Client: The target is a transcriptional regulator from Chromatiaceae: MNRTAVIRVERGRDAALSDLRARFLMAWKTGNYQGEVFVFESPKALFQVLTPERWELIECLHGVGALDAAALAAALRREGQYVDADCQALLEAGLIERDGVGRWCVPFAEIRADFALRGAA

The starting nanobody, numbered sequentially along its chain, is: QVQLQESGGGLVQAGGSLTLSCAVSGLILLNYIIGWFRQAPGKEREFVAAILWFVGSTYYTDSVKGRFTISRDNAKNTVFLQMNSLKPEDTAVYYCAAGRFRGFGPGTNPEEYNYWGQGTQVTVSS

This is the structural model for those sequences.
Amino acid sequence: MNRTAVIRVERGRDAALSDLRARFLMAWKTGNYQGEVFVFESPKALFQVLTPERWELIECLHGVGALDAAALAAALRREGQYVDADCQALLEAGLIERDGVGRWCVPFAEIRADFALRGAA
Amino acid sequence: QVQLQESGGGLVQAGGSLTLSCAVSGLILLNYIIGWFRQAPGKEREFVAAILWFVGSTYYTDSVKGRFTISRDNAKNTVFLQMNSLKPEDTAVYYCAAGRFRGFGPGTNPEEYNYWGQGTQVTVSS
């Protein structure tokens, strides 16, 4: 099954909340996969989790496939302690996972970021 | 760092009530299902109830329907399990668990949950 992720920034607007609630409720009631949604409270909160280095880490795993910690650090040409910290942060956000043998992997075939600045109508 | 902290367990007579609490820190709960599981001595950990945090939808195992209620307090990032009409067979260690909502209905399998509390003992005397 191809998993997909959509990253959203929620700013407390009722219309955006209604759409997101309907989507979650549909998935819950029907059991039909609707993709996974990752909600951040602001662009600042999003970028604190998804730094440029962490996005590069995701791109590496997505492109190469699952890697253990040492192989990932080598592929990124980064110090292991910093790569380990980034992996933990991304694991906590849910954007990477461990596979059945403990390697890091990106479980999503597609990750889409979907947020906007809106002017007055 | 993610932490789940259960509280509210104890000893109660059959027919009595308890409220369990689970305080969650380190997670943005909008994307999570919070579940309660229990484990009696010599038995496997079994599903009790779950709540999809964002919309508040709930699901219960058949043996607790009508007796147990799961709820949440958004402001405190806390989930509650109100247990009424308790029976001796409800005696167990109760665990709070958090699993990311993966676009399906409730996860009754413990393997679908990423984070677990340490558990709180509930003992129901006859």

Consultant: All structures and outcomes here are computed predictions about the interface, not measurements.

Client: Does S57→W + F101→R in the binder strengthen or weaken the complex?

Consultant: It weakens the predicted complex greatly. Originally, S57 in CDR2 grazes target L25, and F101 in CDR3 rests on the target's helical F24 and A27. The candidate cannot be placed reliably, so contacts cannot tell us which replacement is responsible. The starting design remains our template.

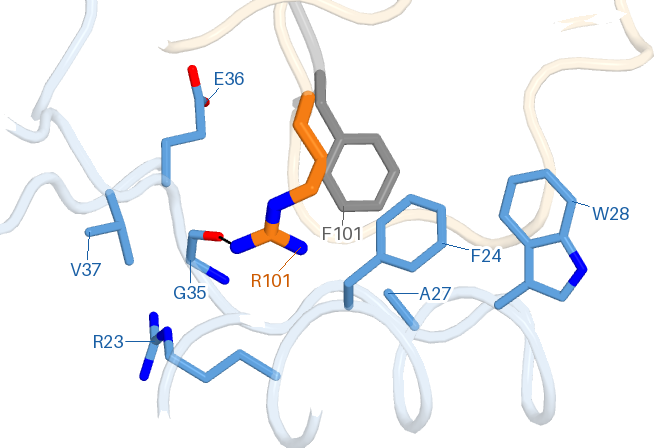
F101→R is shown near target R23, F24 and A27, with the old side chain gray, the new one orange and target residues blue. Each close-up shows one of several predicted models, with close polar atoms joined by dashes; the text counts only contacts that most of the models share.

Client: What does L29→F + F101→D do to affinity?

Consultant: It raises predicted affinity. L29 in CDR1 has no steady partner, whereas F29 lies against target F38, V39, F40 and A93. D101 keeps target F24, gives up A27 and forms a salt bridge with R23. Binder L30 also gains a backbone hydrogen bond to target V39. Both aromatic burial and charge pairing may help, and both replacements enter the template.

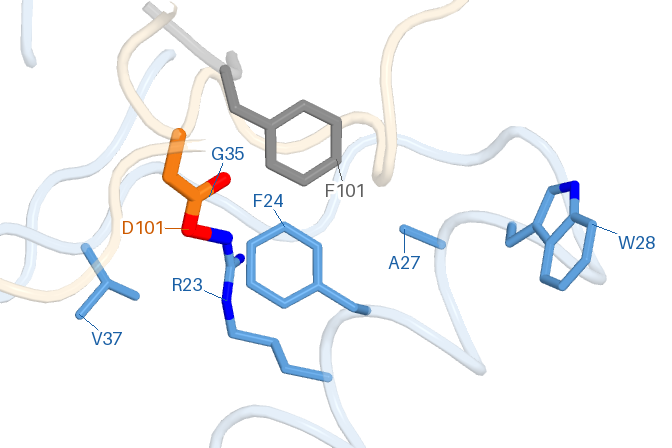
F101→D is shown with target R23, F24 and A27.

Client: Tell me whether S57→D + Y115→W raises binding.

Consultant: It does, in the prediction. S57 only brushes target R21, while D57 packs against it and pairs with its charge. Binder position 115 hardly reaches target E92 with either ring. The salt bridge is the likelier explanation, though it is not isolated, and both replacements carry forward.

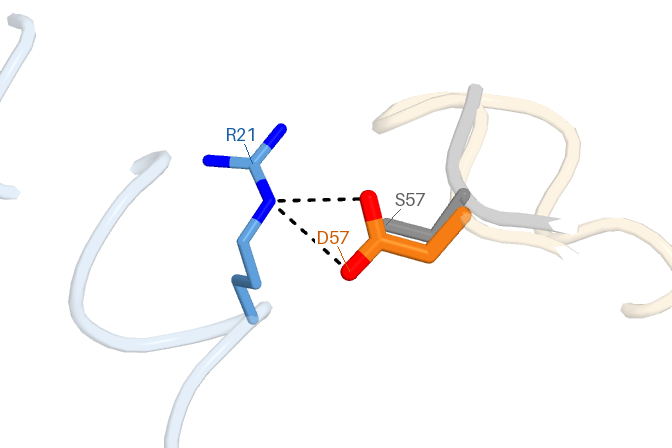
S57→D is shown beside target R21.

Client: Does F104→G strengthen or weaken the complex?

Consultant: It weakens the modelled complex. F104 in CDR3 covers target M1, N32 and Y33, while glycine merely skims A27. Losing the ring's packing on those loop residues probably explains the drop.

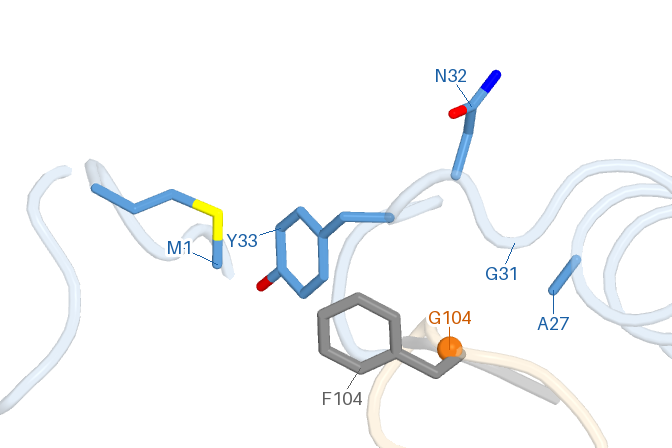
F104→G is shown with target M1, N32 and Y33.

Client: What does I28→F do to affinity?

Consultant: It lowers predicted affinity. Both side chains at this CDR1 position meet target E92 and A93, so the contacts leave the loss unexplained.

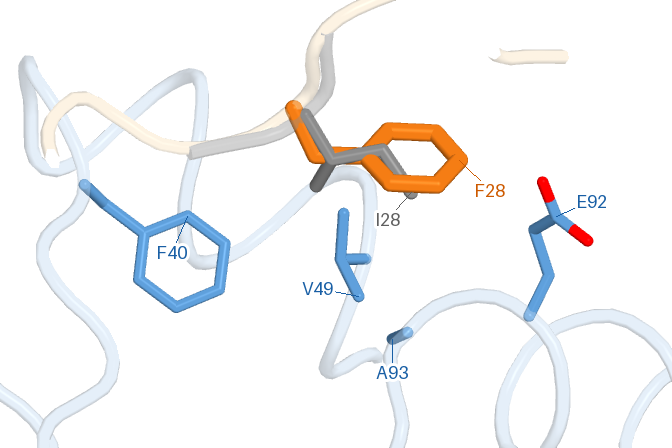
I28→F is shown near target F40, E92 and A93.

Client: Does L30→P + L52→Y raise binding?

Consultant: No, predicted binding falls sharply, and no dependable arrangement emerges. In the template, L30 hydrogen-bonds to target V39 through its backbone, and L52 in CDR2 touches target F24. Proline lacks an amide hydrogen and could disrupt that pairing, while tyrosine could crowd the target's helix.

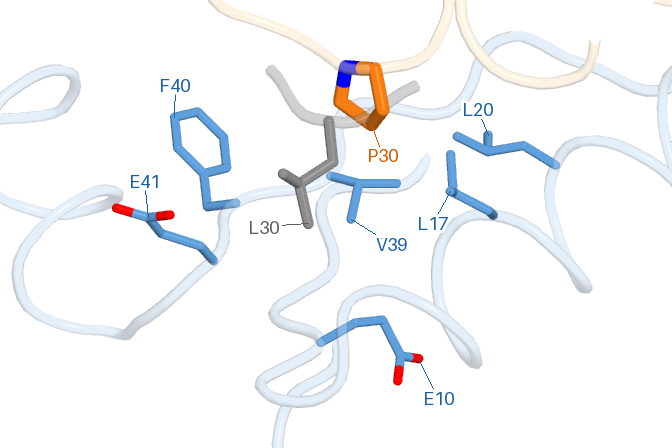
L30→P is shown with target E10, V39, F40 and E41.

Client: Does G107→V strengthen or weaken the complex?

Consultant: It weakens the predicted complex. Valine reaches target F24 and W28, where glycine has no lasting contact. However, binder I28 loses target E92, L30 loses target F40, and N31 loses its hydrogen bond to target V39. Added bulk here may shift CDR1 out of place.

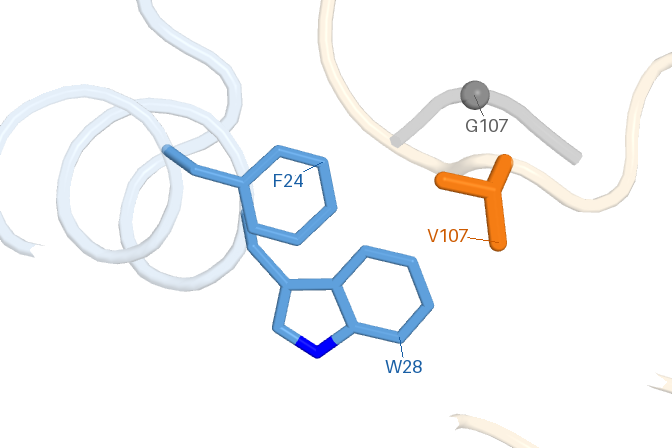
G107→V is shown beside target F24 and W28.

Client: What does L30→N do to affinity?

Consultant: It lowers computed affinity. Asparagine preserves the backbone bond to target V39 but loses leucine's packing on E10, V39, F40 and E41. This strand apparently needs side-chain coverage as well as backbone pairing.

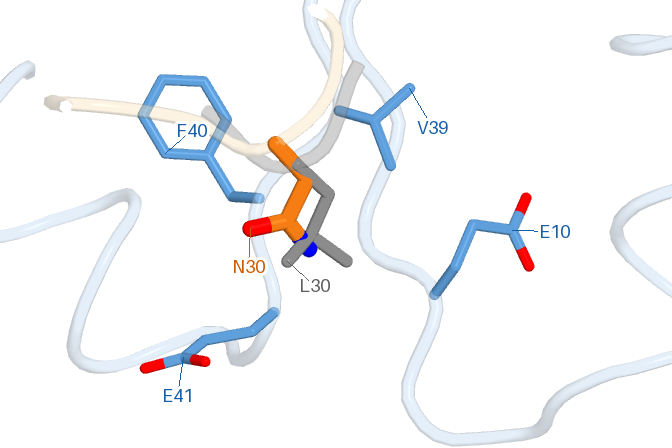
L30→N is shown against target E10, V39, F40 and E41.

Client: Say whether Y59→S + R100→Y raises binding.

Consultant: It doesn't; predicted binding drops. S59 in CDR2 still touches target W28. Y100 in CDR3 hydrogen-bonds to the backbone of target E92 and G94, but gives up arginine's salt bridge with E36 and packing on F38. That may be a poor exchange, although the smaller serine could contribute.

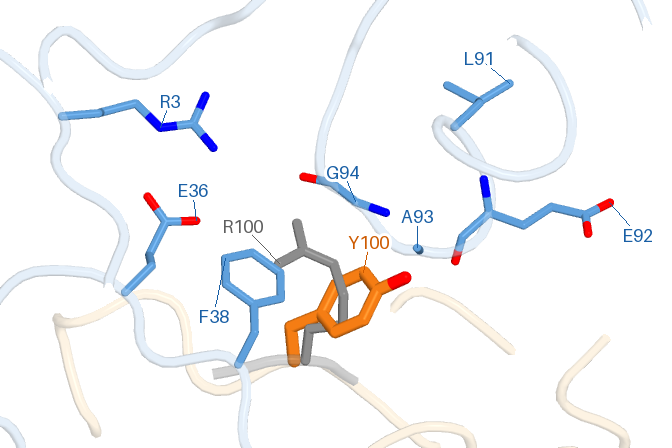
R100→Y is shown with target E36, F38, E92 and G94.

Client: Does D57→E + G103→A strengthen or weaken the complex?

Consultant: It weakens the modelled complex severely. E57 retains the salt bridge to target R21 but not the packing. A103 in CDR3 keeps glycine's backbone bond to target Q34 and adds contact with Y33 and Q34. Elsewhere, binder F54 loses target E10 and L20, and binder I28 loses target E92, so the larger side chains may displace the binder.

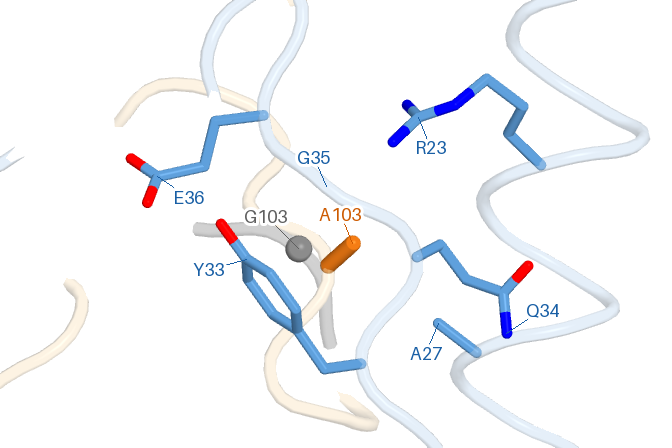
G103→A is shown near target Y33 and Q34.

Client: What does Y59→F do to affinity?

Consultant: Nothing meaningful; predicted affinity holds steady. Phenylalanine keeps target W28 and adds F24 and L25, while binder L30 and F54 lose target E10. The hydroxyl seems dispensable, but the template keeps Y59.

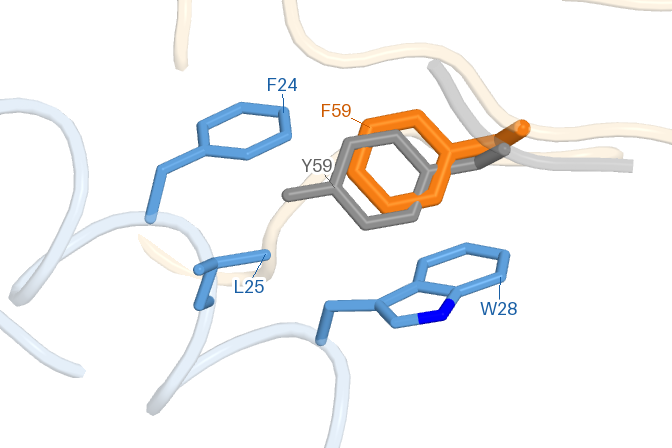
Y59→F is shown with target F24, L25 and W28.

Client: Does R100→F raise binding?

Consultant: No, expected binding drops steeply, and the binder's placement becomes uncertain. Although R100 sits near the like charge of target R3, it pairs with E36 and lies against F38 and G94. Neither phenylalanine nor the earlier tyrosine can supply that charge pairing, which may explain both results.

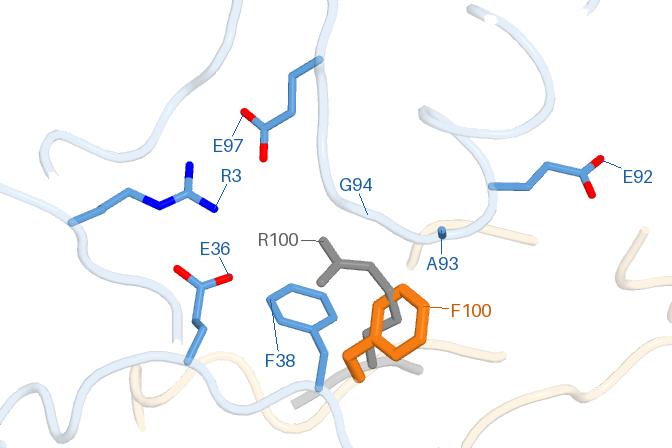
R100→F is shown near target R3, E36, F38 and G94.

Client: Does D57→W + G103→L strengthen or weaken the complex?

Consultant: It greatly weakens the predicted complex. W57 trades the salt bridge with target R21 for contact with L25 and W28. L103 meets target F24 but loses the backbone bond to Q34. Hydrophobic contact seems a poor substitute for these polar links, though the two effects cannot be separated.

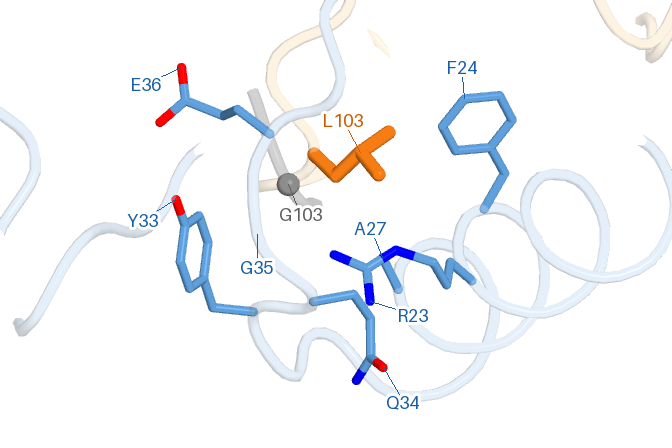
G103→L is shown with target F24, Y33 and Q34.

Client: What does G105→D + P106→T do to affinity?

Consultant: It lowers computed affinity sharply. In CDR3, position 105 still only grazes the target around A27, and threonine touches target W28 as proline does. Binder V55 loses its hydrogen bond to target R21, and binder D101 loses target F24. The local contacts explain little; replacing glycine and proline may reshape the loop.

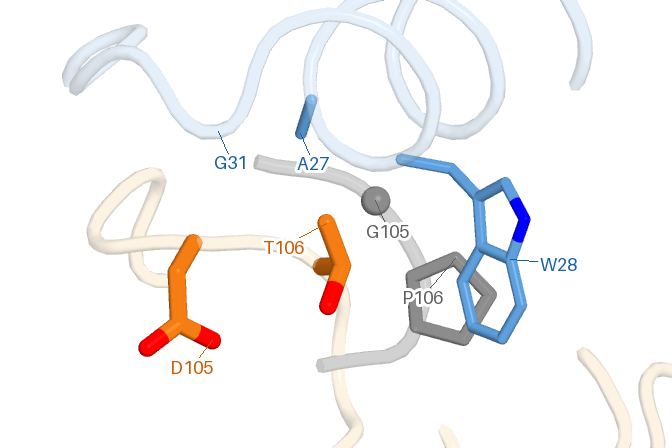
G105→D + P106→T is shown near target A27, W28 and G31, with the old binder laid onto the new pose.

Client: Say whether D101→R raises binding.

Consultant: It doesn't; predicted binding is far lower, with no trustworthy placement. D101 pairs with target R23 and touches F24. Arginine would put a positive charge beside that target arginine, and such repulsion would also fit the first candidate.

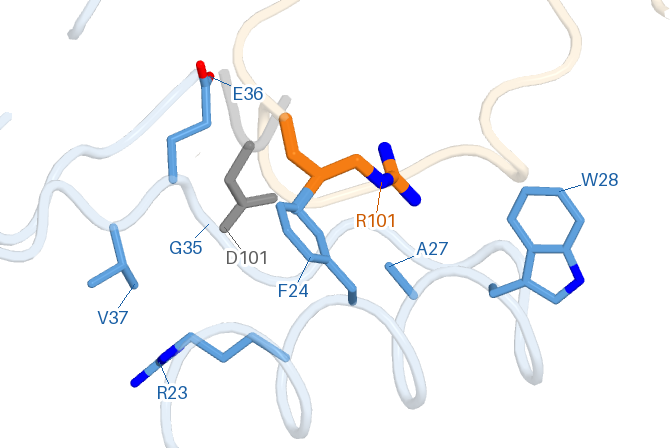
D101→R is shown beside target R23 and F24.

Client: Does P106→F strengthen or weaken the complex?

Consultant: It strengthens the predicted complex. Proline touches target W28, while phenylalanine spans both F24 and W28. Broader aromatic packing apparently outweighs binder F54 losing target E10 and binder V55 losing its hydrogen bond to target R21. F106 joins the template.

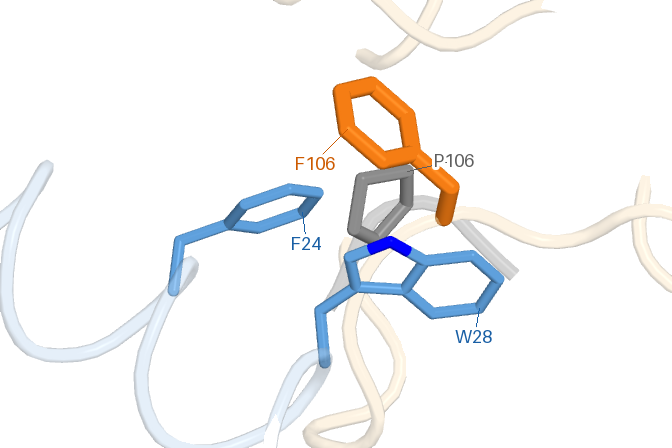
P106→F is shown against target F24 and W28.

Client: What does R102→L + G105→S do to affinity?

Consultant: It lowers modelled affinity. L102 removes a positive charge near target R3 but scarcely reaches Y33 and E36. S105 presses on target A27 and W28, which glycine only brushes, while binder Y59 loses target W28 and binder D101 loses target F24. A side chain at 105 may crowd this patch, but either replacement could be responsible.

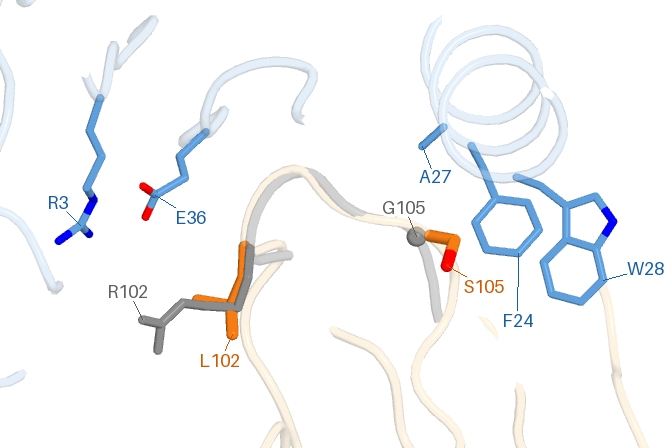
R102→L + G105→S is shown with target R3, A27, W28 and E36.

Client: Which design is best overall?

Consultant: The template carrying L29→F + S57→D + F101→D + P106→F + Y115→W has a confidently modelled interface and is predicted to bind far better than the start: QVQLQESGGGLVQAGGSLTLSCAVSGLIFLNYIIGWFRQAPGKEREFVAAILWFVGDTYYTDSVKGRFTISRDNAKNTVFLQMNSLKPEDTAVYYCAAGRDRGFGFGTNPEEYNWWGQGTQVTVSS

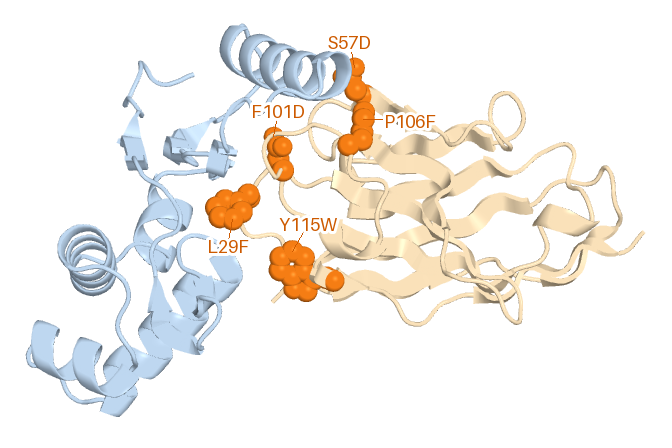
The whole final complex is shown with the target pale blue, the binder pale orange and side chains that differ from the start as orange spheres.

Client: What does this target want from a binder?

Consultant: The predictions favor hydrophobic coverage of two surfaces. Around target F38 to F40 and A93, they favor binder I28, an aromatic F29 and a nonpolar L30, with L30 and N31 hydrogen-bonding to the strand's backbone. Along the target's helix, binder F54 covers L17 and L20, and rings at binder positions 59 and 106 suit the patch formed by target F24 and W28. Binder F104 supplies a ring for the neighboring loops.

They also favor aspartates at binder 57 and 101, near target R21 and R23, and arginine at binder 100. Of their salt bridges, only the one from D57 is evident in the final model.

The predictions argue against arginine at binder 101, aromatics at 100, phenylalanine at 28, and stripping the packing from 30 or 104. Glycines at binder 103, 105 and 107 look best retained, although only 107 is replaced on its own. A new contact is of little use if it unseats others across the interface.